# Design review: a nanobody against a DUF982 domain-containing protein

The target is a DUF982 domain-containing protein from *Pseudaminobacter manganicus*.

Target sequence: MNRLQFFSSVRVSRGSGHPVEDIENVAEALAFLREWPVGRRGPVYRCAFNCCSAAMAMQMTAEEARKSFTGFARITGLLVDSGTPPLPVGREAKPGTLAH

Starting nanobody, the binder, numbered sequentially along the chain: EVQLVESGGGLVRAGGSLRLSCAASLRIPSSRGFILGWFRQDPGKEREFVAAILPAVGVTSYPDSVKGRFTISKDNARNAVYLQMNNLKPEDTAVYYCAVTKKASYRAEDYDYWGQGTQVTVSS

The two are predicted to dock like this:
């Protein structure tokens, strides 16, 4: 059992023109937070960092850490909603593309 | 590819202390969630998690069996990680390995690069 894995990834983007990143576990969340600009590390950042650090130390669950990281991503405008992205038009006709 | 070399093992009486070192042949990345772990193994048994550090941020983790007695730390200047082992018990006798992974895990099977190990023997 992987105690630090998120049940579902948190999808984040740094802005238009940047790729979507899937944050799948506590260690990736902490690495992302470490790269966050020092001058923008307010209370919601600190909460996410502290919760993810507690999860690394086995003092909090990965899902509690995921919730705190998601809150950070939402407040800072990074969160990408889980809506279904449009499929690119591919030449291989898959059964799912003909579901109607 | 990372090469890991452990050192600092030896024979010590119960209650004593040892400091293990893990030196890496390449700079361990400070980004992207690499975890360095210490494991130990008795003959015929699976490797047991002992300590971990996330070098990018300095967060550490320990199982209850060593918590309060063992401390993992990082020396960025020497590109090395240390395991300080205090108040050693005969039950701590094992081969100690350092290992690294990009997975968020403390399970030995999730580690991709391992050192060759260093013997620690604690006499009563």
């Amino acid at each position: 059992m992987n105690r630090l894995q998120f049940f579902s990834s948190v999808r984040v983007s740094r802005g238009s023109g940047h790729p979507v990143e899937d944050i799948e576990n506590v260690a990736e969340a902490l690495a992302f937070l470490r790269e966050w600009p020092v001058g923008r590390r307010g209370p919601v950042y600190r909460c996410a960092f502290n919760c993810c650090s507690a999860a690394m130390a086995m003092q909090m669950t990965a899902e509690e850490a995921r919730k705190s990281f998601t809150g950070f991503a939402r407040i800072t405008g990074l969160l990408v909603d889980s809506g279904t992205p449009p499929l690119p038009v591919g030449r291989e006709a898959k059964p799912g593309t003909l579901a109607h | 590819e990372v090469q890991l070399v452990e050192s600092g093992g030896g024979l010590v009486r119960a209650g004593g202390s040892l400091r293990l070192s893990c030196a890496a042949s390449l700079r361990i990345p400070s980004s992207r969630g690499f975890i360095l772990g210490w494991f130990r193994q008795d003959p015929g048994k699976e490797r047991e998690f002992v300590a971990a550090i996330l070098p990018a941020v300095g967060v550490t983790s320990y199982p209850d069996s060593v918590k309060g007695r063992f401390t993992i730390s990082k020396d960025n200047a020497r590109n090395a990680v240390y395991l300080q082992m205090n108040n050693l018990k005969p039950e701590d006798t094992a081969v100690y390995y350092c290992a690294v992974t990009k997975k968020a895990s403390y399970r030995a099977e999730d580690y991709d690069y391992w050192g060759q190990g260093t013997q620690v023997t604690v006499s009563s």

Every structure and ranking below was computed by a structure prediction model, and none has been tested at the bench.

## 1. S31G + S105G

The first design made two swaps in the starting binder, the first incumbent. S31, in CDR1, had no lasting contact with the target. S105, in CDR3, only brushed the target's N2 and L4. Both serines became glycine, which has no side chain.

The pair ranked lower, so the starting binder remained the incumbent. The model did not settle on a placement for this design, so no new contacts can be read. Glycine makes a loop more flexible, which may have made both loops harder to hold in a binding shape, but the two swaps cannot be separated.

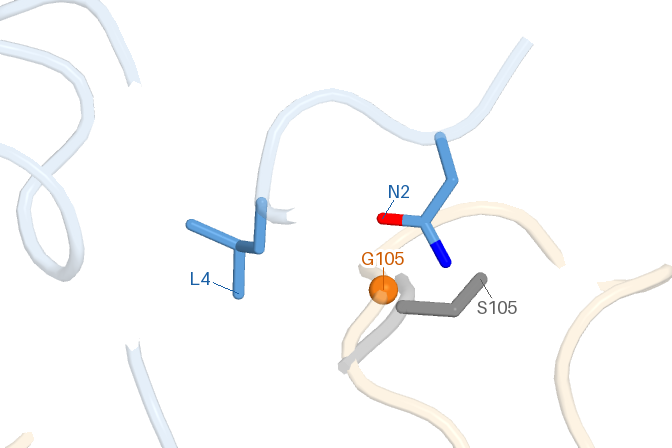
S105G beside the target's N2 and L4, with the old side chain in gray, the new residue in orange and the target in blue. Only one of the repeated predictions is pictured each time, with dashes for its possible hydrogen bonds; the text counts only contacts that most of the models share.

## 2. V57Y + A104V

V57, in CDR2, packed against the target's L30, R34 and F49. A104, in CDR3, packed against L4 and N25. This design enlarged both, putting a bulky aromatic ring with a polar hydroxyl at 57 and a somewhat larger nonpolar side chain at 104.

Predicted affinity was far lower, and the incumbent stayed. The binding pose was not resolved with any confidence. Both residues were already packed against the target, so the added bulk may have been hard to accommodate. The pair alone does not show which swap did more harm.

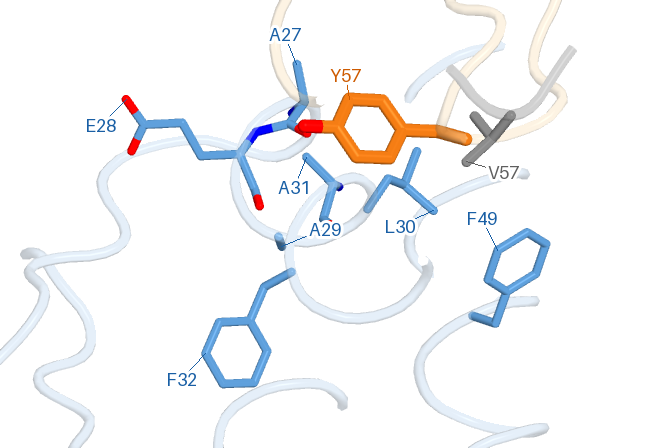
V57Y laid onto the earlier design's pose, near the target's L30, A31 and F49.

## 3. S105E + R107Q

Both swaps were in CDR3. S105 made only slight contact with the target's N2 and L4, and R107 had no stable contact. S105E added a negative charge, while R107Q removed a positive one and kept a polar side chain.

This combination was predicted to be strongly harmful and was not carried forward. The model gave no dependable placement for it. The incumbent's sparse contacts at these positions do not explain so large a drop, and neither swap can be singled out.

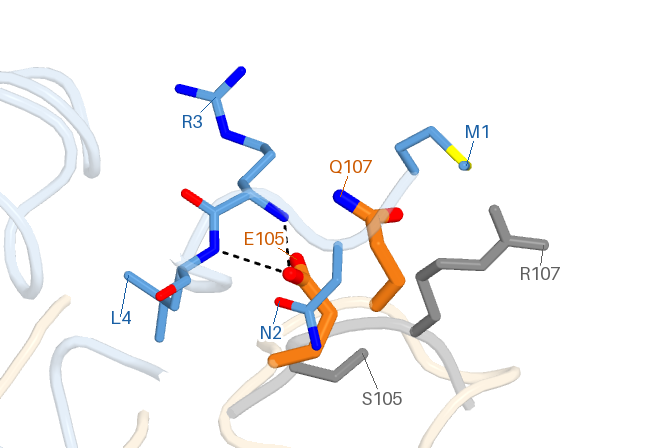
S105E and R107Q in CDR3, near the target's N2, R3 and L4.

## 4. R32P + A104F

R32, in CDR1, formed a salt bridge with the target's E21. A104 packed against L4 and N25. The design replaced the arginine with proline, which is uncharged and rigid, and the alanine with phenylalanine, which is far larger.

It ranked far lower, leaving the incumbent in place. No reliable interface emerged. Proline cannot replace arginine's charge opposite E21, a likely part of the loss, though the large ring at 104 may have contributed too.

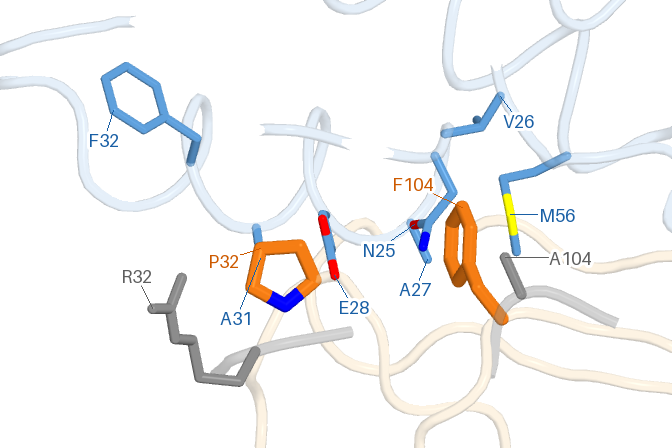
R32P and A104F laid onto the earlier design's pose, with the target's N25, A27, E28 and M56 among the residues drawn.

## 5. A104V

Here A104V was made alone. The incumbent's alanine packed against the target's L4 and N25, and valine is also nonpolar but slightly larger.

The swap was expected to reduce affinity, and alanine was kept. Again the model could not place the binder with confidence. Since polarity barely changed, the extra size is the likelier problem. The drop was smaller than for V57Y + A104V, which hints that V57Y added to the harm there.

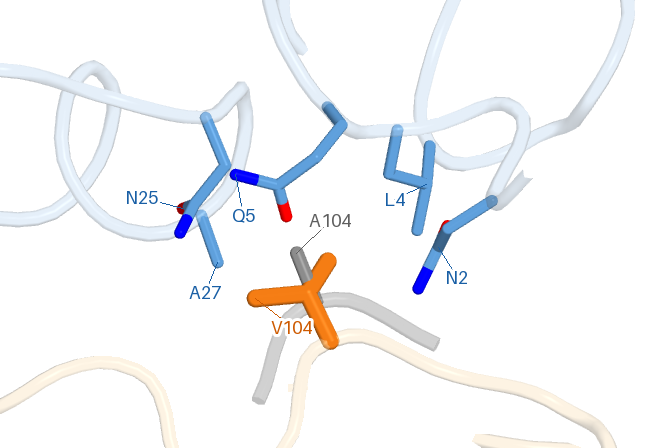
A104V near the target's L4, Q5, N25 and A27.

## 6. R32W

This design returned to R32 and its salt bridge with the target's E21. Tryptophan replaced the long, positively charged side chain with a large, neutral aromatic one.

Predicted affinity decreased sharply, so R32 stayed. No trustworthy pose was found. The lost positive charge opposite an acidic residue is a reasonable explanation, and tryptophan's bulk may have made matters worse.

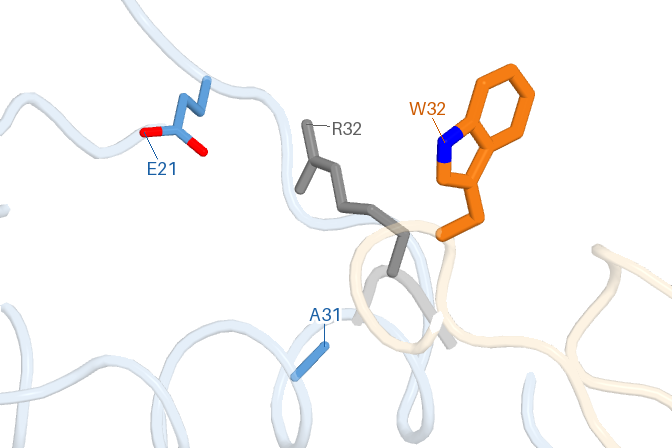
R32W laid onto the earlier design's pose, near the target's E21 and A31.

## 7. Y106L

Y106, in CDR3, packed against the target's L4 and M58, and its side chain hydrogen-bonded to the backbone of M56. Leucine is smaller and wholly nonpolar, so it could not make that hydrogen bond.

This design ranked far higher and became the incumbent. L106 packed against M58. Elsewhere, the binder's S61 gained packing against M56, and A104 gained a backbone-to-backbone hydrogen bond with L4. A compact, greasy side chain may suit the nonpolar surroundings of M58 better than tyrosine, with enough benefit to outweigh the lost hydrogen bond.

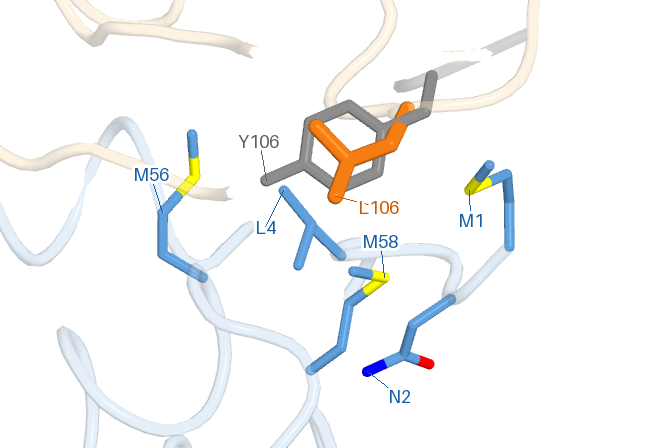
Y106L near the target's L4, M56 and M58.

## 8. V59W

In the new incumbent, V59 in CDR2 packed against the target's L30, F49, S53 and M56. Tryptophan kept an aromatic, largely nonpolar character there but was much larger.

The swap was predicted to be very harmful, and V59 was retained. The model lost its confident placement of the binder. With valine already touching four target residues, there was probably little room for a side chain of that size.

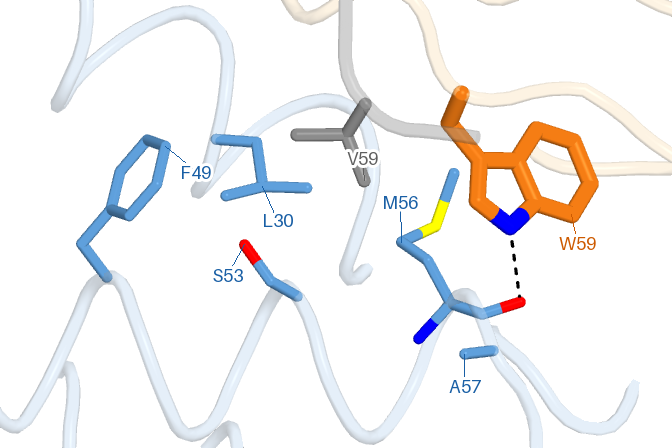
V59W near the target's L30, F49, S53 and M56.

## 9. A52N + A56K

Both alanines lay in CDR2. A52 grazed the target's M56, and A56 did the same with R34. The design put a polar asparagine at 52 and a long, positively charged lysine at 56.

It ranked far below the incumbent, which did not change. No firm binding pose was predicted. Lysine would bring positive charge towards the target's R34, so repulsion may have played a part. The effect of A52N cannot be separated from it.

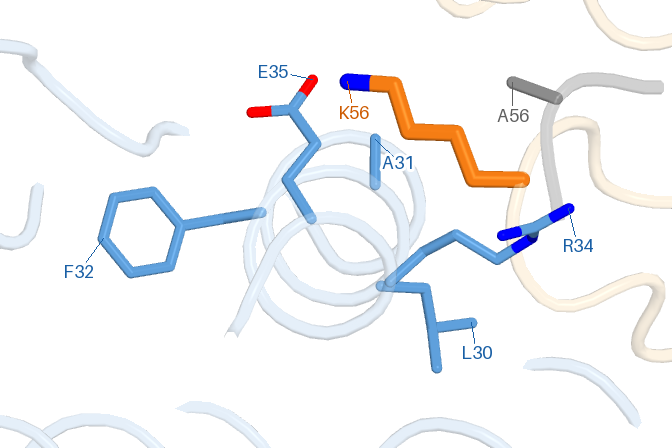
A56K laid onto the earlier design's pose, near the target's L30, R34 and E35.

## 10. R32H

In this incumbent, R32 formed salt bridges with the target's E21 and E35 and packed against E28 and A31, despite sitting near the like-charged R14. Histidine is shorter and usually carries little positive charge.

Predicted affinity was lower, so arginine stayed. This time the interface could be read: H32 packed only against A31. The binder's I35 gained contact with M56, while L54 lost contact with M56 and V57 with A31. Losing both salt bridges probably cost more than easing the nearby like charge gained.

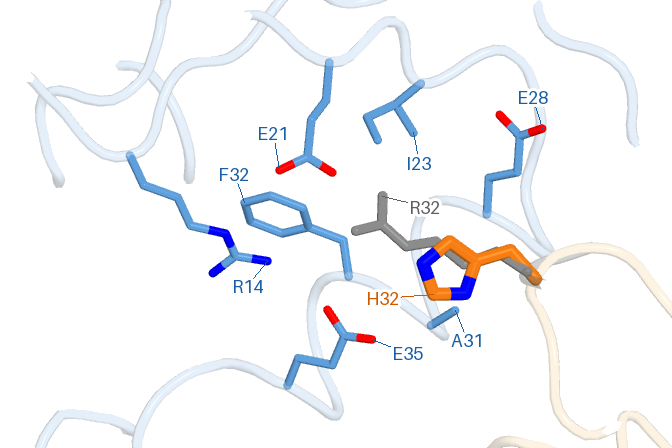
R32H near the target's R14, E21, E28, A31 and E35.

## 11. R32N

The same arginine, with its salt bridges to the target's E21 and E35, was next swapped for asparagine, which is polar but short and uncharged.

This swap, too, was expected to reduce affinity, and the incumbent was unchanged. N32 made no lasting contact with the target. Polarity alone did not appear to replace arginine's reach and positive charge.

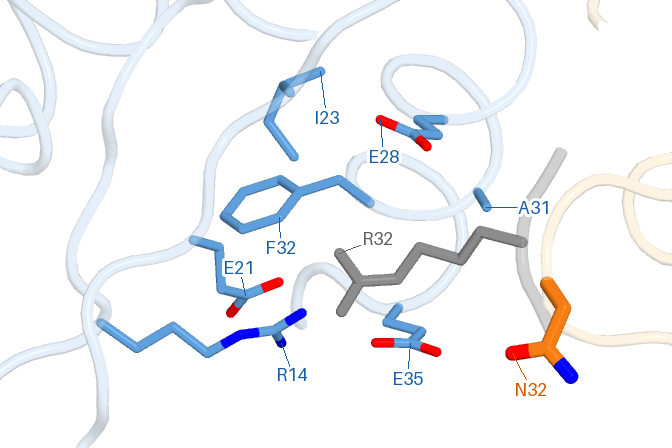
R32N near the target's R14, E21, E28 and E35.

## 12. G33I + A104Y

G33, in CDR1, lightly touched the target's A27 and E28. A104 packed against L4 and N25 and shared a backbone-to-backbone hydrogen bond with L4. The design introduced a branched nonpolar side chain at 33 and a large aromatic one at 104.

It ranked much lower and was set aside. The predicted placement was too uncertain to interpret. Both swaps added bulk close to the target, which may have disturbed the fit, but the result does not divide the blame.

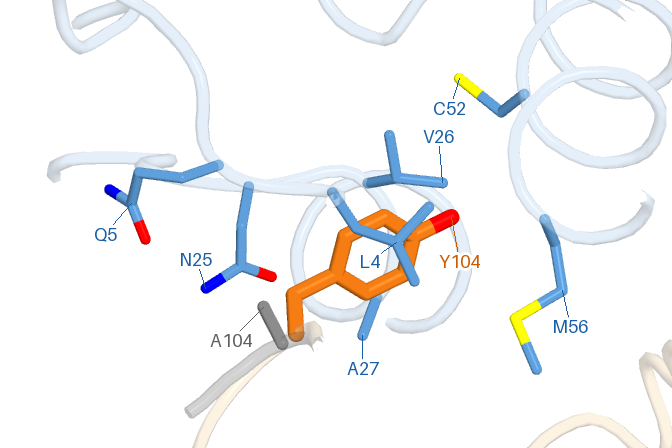
A104Y laid onto the earlier design's pose, near the target's L4, N25, A27 and M56.

## 13. L106I

L106 packed against the target's M58. Isoleucine has the same size and nonpolar character, but it branches closer to the backbone.

Predicted affinity fell sharply, and L106 was kept. I106 still packed against M58, and the only listed loss was the binder's V57 contact with A31. These contacts do not account for so large a drop. The difference in side-chain shape is a possible cause, but no more than that.

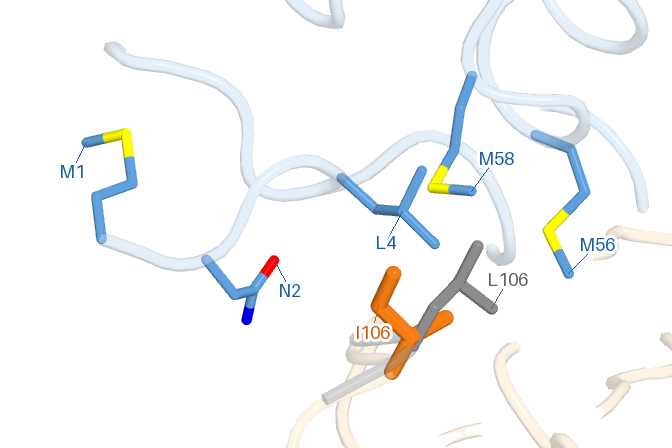
L106I near the target's L4, M56 and M58.

## 14. S31Y + P55V

S31, in CDR1, and P55, in CDR2, both lacked stable contact with the target. S31Y added an aromatic ring and a hydroxyl, while P55V replaced a rigid residue with a branched nonpolar one.

The pair was predicted to be helpful and became the incumbent. Y31 hydrogen-bonded to E28 and packed against it, while V55 still touched nothing steadily. The binder's I35 gained packing against M56, but R32 lost its salt bridge with E35 and L54 its contact with M56. Y31's new contacts are a plausible source of the gain, although P55V was never tested alone.

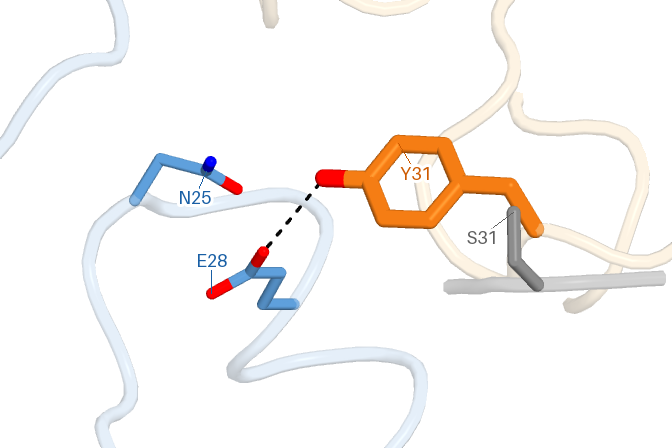
S31Y near the target's N25 and E28.

## 15. V59I + S61N

V59 packed against the target's L30, F49, S53 and M56. S61, also in CDR2, packed against M56 and used its side chain to hydrogen-bond to that residue's backbone. Isoleucine was slightly larger than valine, and asparagine was larger than serine but still polar.

This design ranked far lower, so both original residues stayed. The model offered no secure pose. Extra size in an already occupied area may be the reason, but the two swaps were not separated.

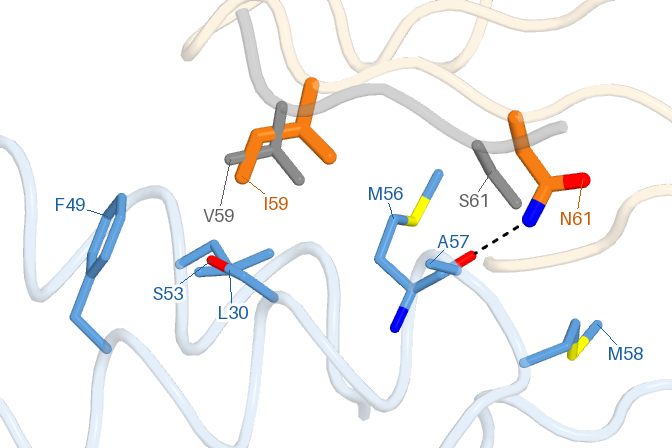
V59I and S61N near the target's L30, F49, S53 and M56.

## 16. L54I

L54, in CDR2, packed against the target's A27 and L30. Isoleucine kept the size and nonpolar character but moved the branch closer to the backbone.

Predicted affinity increased, and the swap was carried forward. I54 packed against A27 and M56. The binder's Y31 gained a hydrogen bond to N25, and L106 gained packing against M56, while V57 lost contact with F49. Isoleucine's shape may suit this nonpolar patch better, since size and polarity hardly changed.

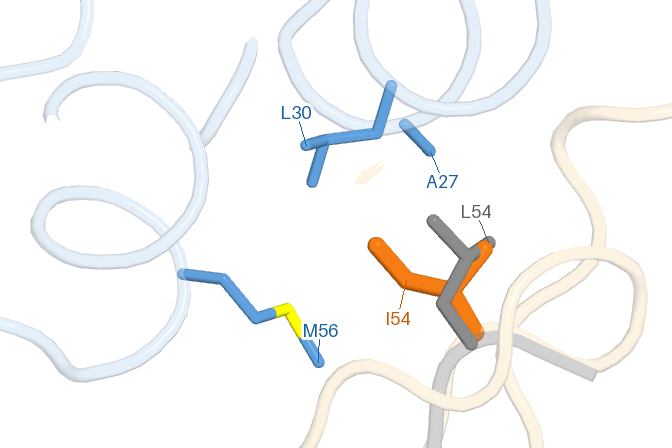
L54I near the target's A27, L30 and M56.

## The best design

The overall best was this last incumbent, which combined Y106L, S31Y, P55V and L54I. It ranked far higher than the starting binder, and its interface was predicted with confidence.

Best binder sequence: EVQLVESGGGLVRAGGSLRLSCAASLRIPSYRGFILGWFRQDPGKEREFVAAIIVAVGVTSYPDSVKGRFTISKDNARNAVYLQMNNLKPEDTAVYYCAVTKKASLRAEDYDYWGQGTQVTVSS

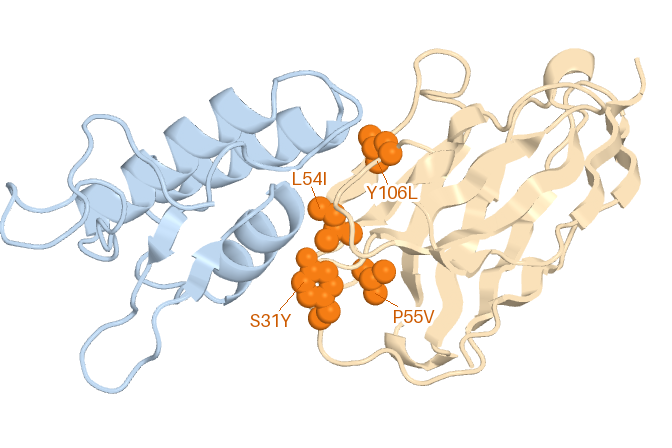
The whole complex, with the target in pale blue, the binder in pale orange and the side chains that differ from the start as orange spheres.

## What this target wants from a binder

The predictions favor a closely fitted nonpolar core with a positive charge at its edge. In CDR2, I54, V57 and V59 lay against a patch that included the target's A27, L30, F49 and M56. Isoleucine was preferred to leucine at 54. At 59, valine is the safe choice: tryptophan ranked far lower, as did isoleucine when paired with S61N. V57 is also worth keeping, though its only replacement, tyrosine, was tested alongside A104V. S61 added a side-chain hydrogen bond to the backbone of M56.

In CDR3, the predictions favored leucine at 106, where it packed against N2, L4, M56 and M58 in the best design. Tyrosine and isoleucine both ranked far lower there, so nonpolar character alone was not enough. Position 104 called for a small residue. Valine ranked lower on its own, and every design with a larger residue there lost ground, although the phenylalanine and tyrosine versions carried second swaps.

In CDR1, R32 should stay. It faced the acidic E21 and E35, and proline, tryptophan, histidine and asparagine all ranked lower, with proline tested only in a pair. Tyrosine at 31 looks promising for its contacts with N25 and E28, but its benefit remains tied to P55V.

The main things to avoid are extra bulk at 59 and 104 and loss of the positive charge at 32. More tentatively, the predictions advise against lysine at 56, near the target's R34, and against the tested changes at 33, 105 and 107, all of which were made only in pairs.